Ranking minibinder variants against a ChsH2 OB-fold protein

The target was a ChsH2 C-terminal OB-fold domain-containing protein. Its binding site was a patch of beta strands bordered by helices and loops, and the starting design, a helical minibinder of 89 residues, met it mainly through helices 4 and 5. All structures and outcomes here were computed, and none was verified by experiment.

Target sequence: MSDKFQAHEIRDIMKINYKYTMGGQSKFFIELMENKKILGTKCTKCGKIWIPPRINCSECYVSADWVELKHTGVIDVSTIVWYTTSEFVKNIPYGVAYVKLDGADTSLLQGIFSENLVPSKIRKGSRVKAVFKKEREGKMTDFFFVPEEEYEKWITKPEFEGGD

Starting binder: SSEESMKLAKKYLDKIDPNDLDELVQAVIDIFKEKPPDDAEKFLKFFSQEQLRKIVKGAIEHAMDNGASMLEAFHFATMVVFFLRFMSH

Predicted structure:
């Protein structure tokens, strides 16, 4: 009974994991919207720092405390997408990548924007930094990552800004 | 739970020819479409089947070019498709 590992279970686990940790965490989205913070959680037992945040550590099943994470990180794996359903950036192509934020023990799946994007700009190990919309809605589309060398260009655009 | 999701993905992959990229791509598409959320119909208005296949194929190829195993590439591609739906509203 407890061991129903089927194809639909894989889809449900992936969907549930992303939805619950992102859509159910009002503190994460409130602090993102109001204060441009990227929050994770730190396990009170093992110290593992989770993002997306998990108020109970998935390995220890004890509580985890909210912690503020850095806005810089590295790409673990990425791809390039030639179509967008988002209104916050009109540039195509753009990247989608797992980003390991400095100090975190897990990676966050997020959009990567870059001018004249080619695969070598977002390969594994590439440094990235978060850029925020000035008009935030409490959604994951309130921020995205850019290559660190492009950061200053992006935060000078009228619709975007840096952290703090 | 990441290890659990990878283990389940492995079981799914055992049913297909790992040397057939088109079959691998179709498997990702089938996972996404088998029991779509209520908003999947809206998402599919933004992506043709062919566009979705290109996105999935690119994700698998790029991940494997960067050293990912077949299982890791399959998992990444699946997460990319669900991410794009999530970001589409």
């Amino acid at each position: 009974m407890s061991d129903k590992f089927q194809a639909h279970e894989i889809r449900d686990i992936m969907k549930i994991n992303y939805k619950y940790t992102m859509g159910g965490q009002s503190k994460f989205f409130i602090e993102l919207m109001e204060n441009k913070k990227i929050l994770g959680t730190k396990c009170t037992k093992c110290g593992k720092i989770w993002i997306p945040p998990r108020i109970n550590c998935s390995e220890c099943y004890v509580s985890a405390d909210w912690v503020e994470l850095k806005h810089t990180g590295v790409i673990d794996v990425s791809t390039i997408v030639w179509y967008t359903t988002s209104e916050f950036v009109k540039n195509i192509p753009y990247g989608v990548a797992y980003v390991k934020l400095d100090g975190a023990d897990t990676s966050l799946l997020q959009g990567i924007f870059s001018e004249n994007l080619v695969p070598s700009k977002i390969r594994k190990g590439s440094r990235v930094k978060a850029v925020f919309k000035k008009e935030r809605e409490g959604k994951m589309t309130d921020f995205f990552f850019v290559p660190e060398e492009e950061y200053e260009k992006w935060i000078t655009k009228p619709e975007f800004e840096g952290g703090d | 739970s990441s290890e659990e999701s990878m283990k389940l993905a492995k079981k799914y992959l055992d049913k297909i020819d790992p040397n057939d990229l088109d079959e691998l791509v179709q498997a990702v598409i089938d996972i996404f479409k088998e029991k779509p959320p209520d908003d999947a119909e809206k998402f599919l208005k933004f992506f043709s089947q062919e566009q979705l296949r290109k996105i999935v194929k690119g994700a698998i190829e790029h991940a494997m070019d960067n050293g990912a195993s077949m299982l890791e590439a399959f998992h990444f591609a699946t997460m990319v498709v669900f991410f794009l739906r999530f970001m589409s509203h």

Each trial edited the incumbent, the best binder so far, and was compared with it.

Trial 1. The edits were I to E at position 31, which had touched target R11, and H to V at position 62, which had touched target T79. The variant scored below the incumbent. The binder shifted, with E31 only grazing target M14 and V62 grazing target S78 and T79, so lost packing was a likely cause.

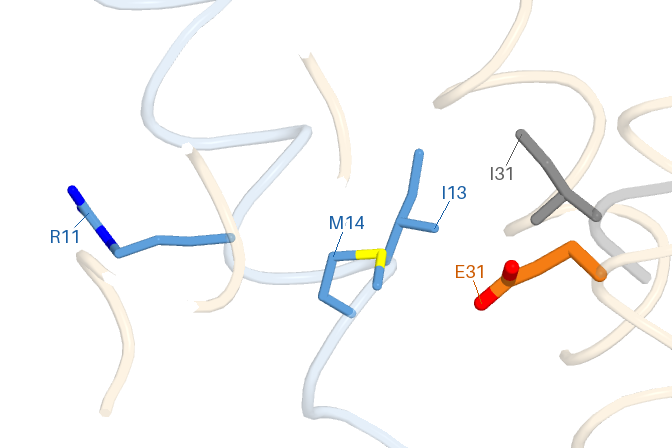
I to E at position 31, old side chain gray and new orange, with target R11, I13 and M14 in blue. Only one of the repeated predictions is pictured each time, with dashes for its possible hydrogen bonds; the text follows the consensus of the predictions, so the two can differ.

Trial 2. K to Y at position 11 accompanied I to Y at position 31. Only the isoleucine had a steady partner, target R11. This design ranked far worse. Y31 met target I10, Y11 found no partner, and binder V80 and M87 lost target V96 and M140. Added bulk may have displaced helix 5.

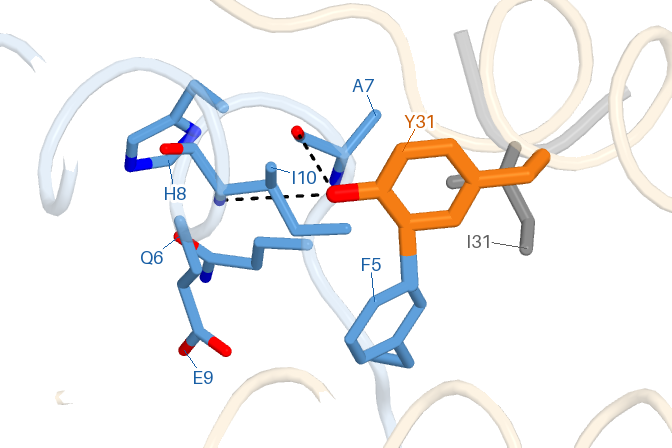
I to Y at position 31 with target A7 and I10, the old binder overlaid on the new pose.

Trial 3. H to G at position 62 came with F to I at position 76. Both originals had touched target T79, and F76 also reached target V77, S78 and Y98. The pair was predicted to be harmful. G62 kept only faint contact and I76 lost Y98, suggesting that the smaller residues covered the strands less well.

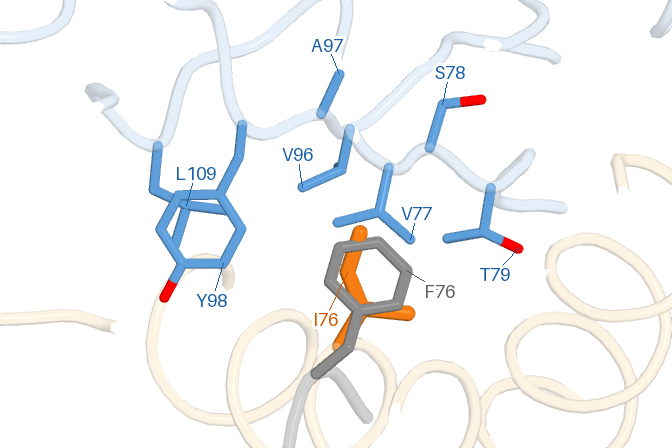
F to I at position 76, with target V77, S78, T79 and Y98.

Trial 4. Q to L at position 51, which had brushed target Y83, joined F to V at position 76, which had spanned target V77 to T79 and Y98. The variant came out far behind in the prediction. It could not be placed reliably, leaving no contacts to explain why.

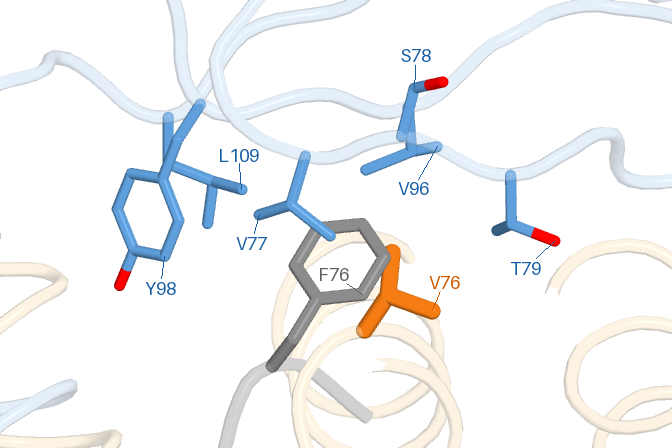
F to V at position 76, with target V77, T79 and Y98.

Trial 5. The edits were F to L at position 32, which had grazed target R11, and A to G at position 59, which had rested on target T79. The design scored far below the incumbent. G59 kept a backbone hydrogen bond to T79 but lost the packing, and L32 had no partner. The missing methyl group may have let the binder slide.

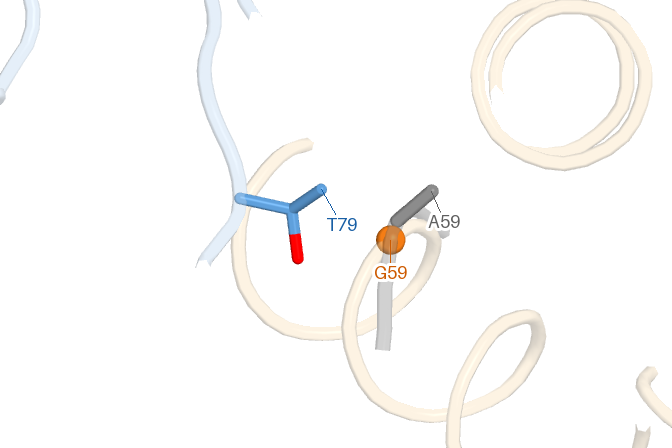
A to G at position 59, with target T79.

Trial 6. F to H at position 46 was paired with M to W at position 79. The phenylalanine had touched target T85, while the methionine had skimmed target Y18, Y98 and L109. This variant was predicted to bind more weakly. H46 lost contact and W79 met target M14, apparently a poor exchange.

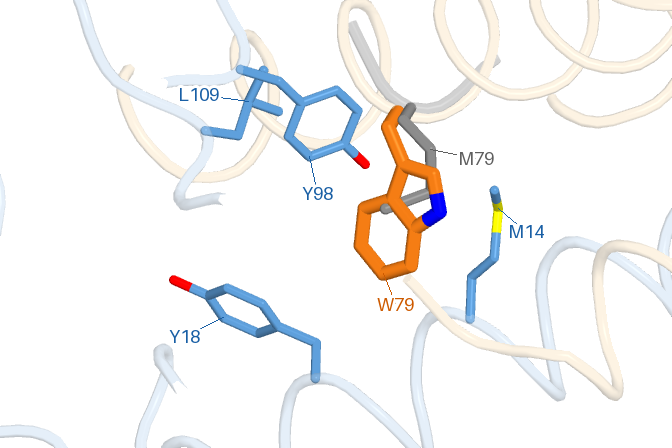
M to W at position 79, with target M14, Y18, Y98 and L109.

Trial 7. L to I at position 8 and A to S at position 59 replaced residues lying against target I10 and T79, respectively. The edits were predicted to be harmless, and the incumbent stayed. I8 touched target I13 and I16. S59 kept alanine's contacts and added a hydrogen bond to T79, probably fitting because serine is small.

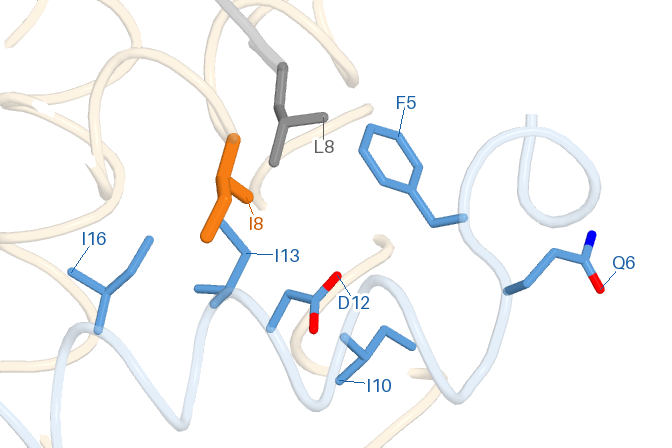
L to I at position 8, with target I10, I13 and I16.

Trial 8. A to N at position 59 and H to L at position 62 both altered partners of target T79. The design ranked far worse. It adopted a different pose, with L62 on target T21 and R54 and N59 brushing T21. Asparagine may have been too large for the original fit.

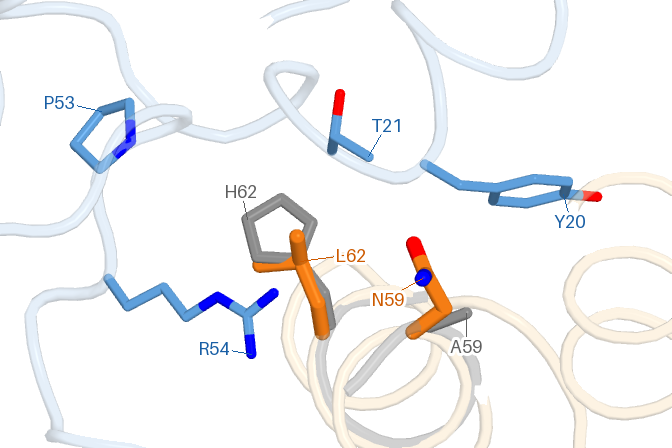
A to N at position 59 and H to L at position 62 with target T21 and R54, the old binder overlaid on the new pose.

Trial 9. Q to F at position 51, near target Y83, accompanied A to D at position 59, against target T79. The variant scored far below the incumbent and had no dependable placement. Burying aspartate's charge could have been costly, though no contacts were available to support that idea.

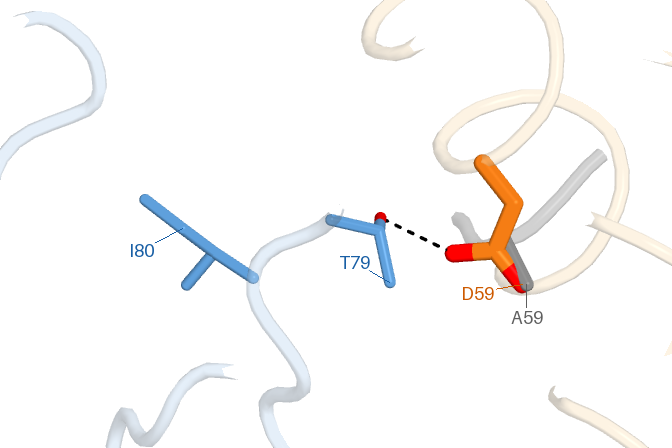
A to D at position 59, with target T79 and I80.

Trial 10. N to Q at position 66, which had grazed target R123 and K124, joined M to I at position 87, which had touched target M140 and T141. Predicted to bind more tightly, this design became the incumbent. Q66 lay against target V77, R123 and K124, hydrogen bonding to target S78 and the backbones of S78 and K124. I87 touched target F88 and T141. Glutamine's longer reach plausibly helped, but neither edit was tested alone.

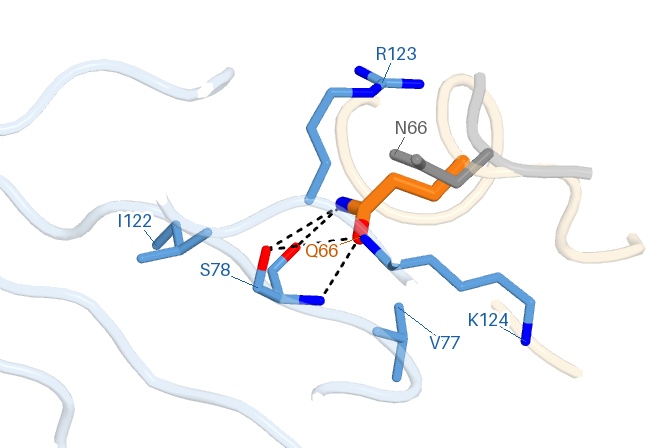
N to Q at position 66, with target V77, S78, R123 and K124.

Trial 11. The edits were Y to W at position 12, against target A7 and I10, and F to V at position 83, against target V96, L109 and Q110. The variant ranked worse. W12 had no steady partner and V83 kept only L109, suggesting that valine was too short to replace the ring.

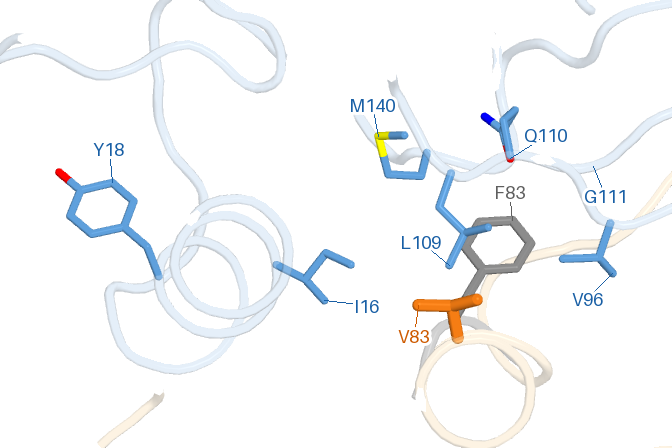
F to V at position 83, with target V96, L109 and Q110.

Trial 12. E to N at position 3 removed a negative charge near target E59, while K to I at position 35 changed a residue without steady contacts. The design scored level with the incumbent, which stayed. Neither new residue engaged the target, so any relief from repulsion seemed unimportant.

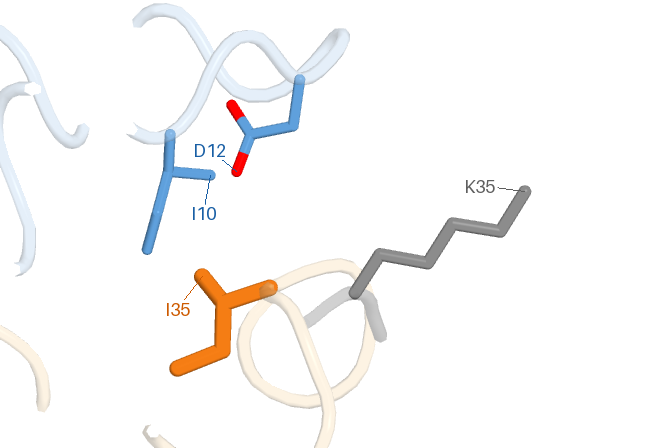
K to I at position 35, with target I10 and D12.

Trial 13. E to D at position 3, near target E59, came with L to I at position 8, then touching target F5 and I13. The ranking was essentially unchanged, and neither edit was kept. D3 had no partner and I8 met target I13 and I16, probably an even hydrophobic trade.

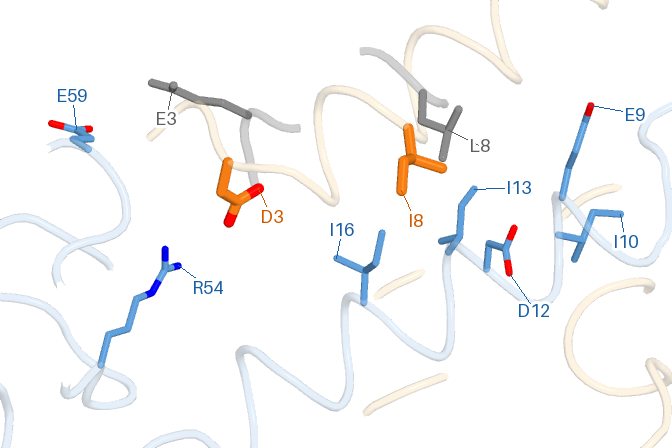
E to D at position 3 and L to I at position 8, with target I13, I16 and E59.

Trial 14. E to K at position 4, which had no steady contact, joined K to F at position 11, then against target F5. The prediction was about even, so the incumbent remained. K4 stayed free and F11 still touched F5, where a ring apparently offered little over lysine.

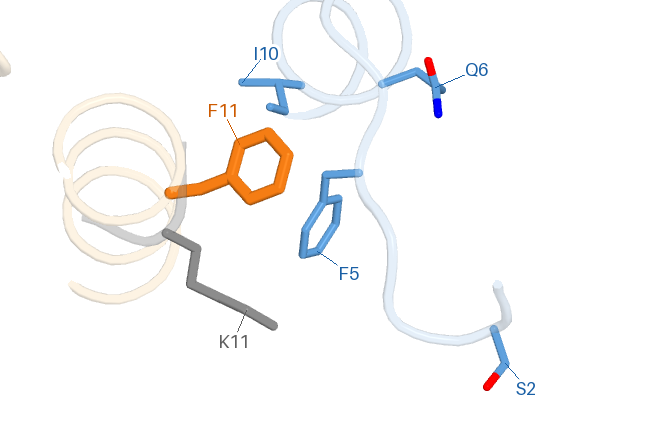
K to F at position 11, with target F5, Q6 and I10.

Trial 15. F to S at position 46 and M to I at position 79 replaced residues then touching target S86 and Y98, respectively. The variant came out behind in the prediction. S46 lost contact, while I79 moved to target N17 and L109. Either lost contact could have mattered.

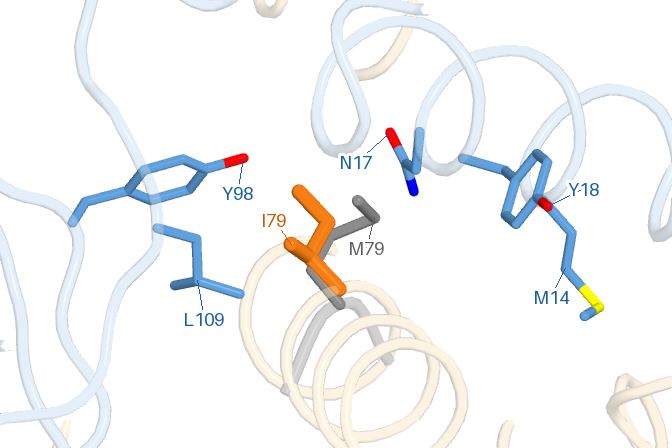
M to I at position 79, with target N17, Y98 and L109.

Trial 16. S to G at position 1, which had brushed target N17 and R54, accompanied I to K at position 29, which had no partner. The design scored above the incumbent and replaced it. G1 merely grazed R54 and K29 stayed free, so their contacts did not explain the gain. In the shifted pose, binder G58 hydrogen bonded to target T79 and binder H62 reached target I80.

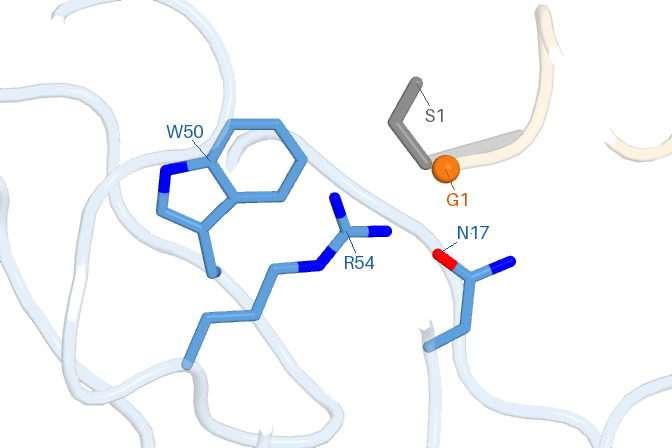
S to G at position 1, with target N17, W50 and R54.

Trial 17. P to Y at position 36 and R to F at position 85 changed residues without steady target contacts. The pair was predicted to be helpful and was carried forward. Y36 met target Y20, F85 met target I16, and binder D39 touched both, hydrogen bonding to Y20. The rings probably extended the interface over this hydrophobic patch, though their separate effects were unknown.

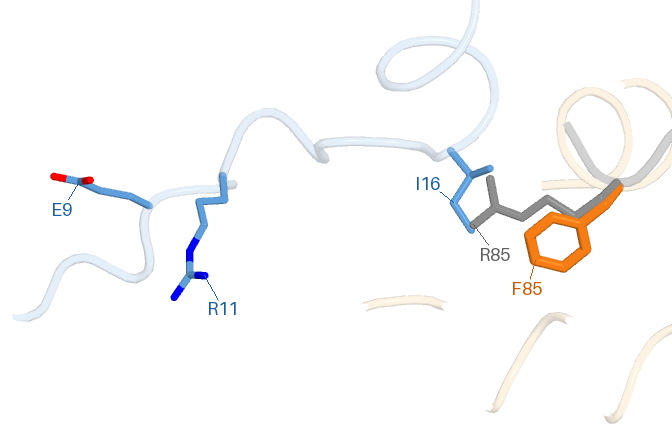
R to F at position 85, with target E9, R11 and I16.

Trial 18. D to L at position 39, against target I16 and Y20, came with S to N at position 69, which had no partner. The variant ranked about the same and was not kept. N69 stayed free, and L39 retained the packing without the hydrogen bond, suggesting that bond was dispensable.

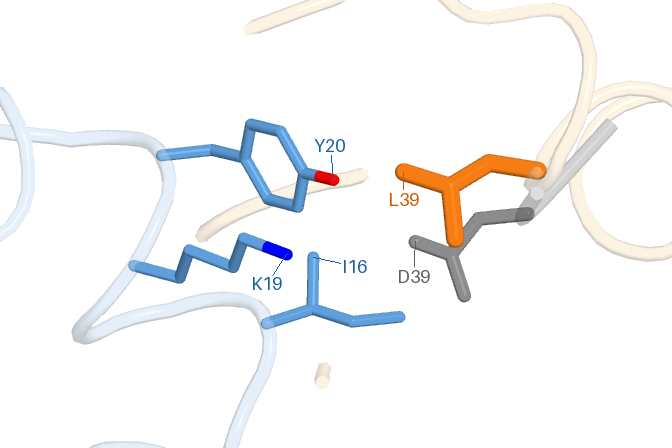
D to L at position 39, with target I16, K19 and Y20.

The best design overall came from trial 17 and included the edits of trials 10 and 16. It ranked far better than the start, with a confidently predicted interface.

Final binder: GSEESMKLAKKYLDKIDPNDLDELVQAVKDIFKEKYPDDAEKFLKFFSQEQLRKIVKGAIEHAMDQGASMLEAFHFATMVVFFLFFISH

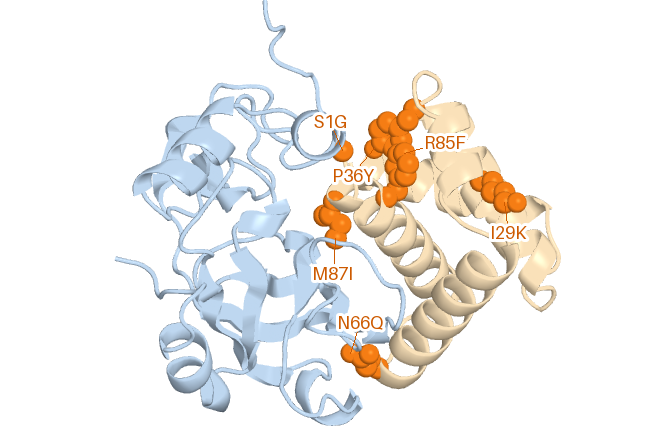
The final complex, target pale blue and binder pale orange, with side chains that differ from the start as orange spheres.

The predictions favored a hydrophobic helix 5 across the target's strands, although paired edits made each position's role an inference. Binder F76 covered target V77 to T79 and Y98, and binder F83 covered target V96, L109 and Q110, supported by binder M79, V80 and L84. On helix 4, the favored residues were alanine or serine at 59 and histidine at 62, both against target T79, and glutamine at 66, hydrogen bonding to target S78 and K124. At the edges, the best design had aromatics at 36 and 85 for target Y20 and I16, and isoleucine at 87 for target F88 and T141.

The changes to avoid, by the same predictions, were smaller aliphatic residues at binder positions 76 and 83, and glycine, asparagine or aspartate at 59. Every variant that replaced binder I31, H62, or F46 together with M79 also fell behind, so those residues looked safest left alone.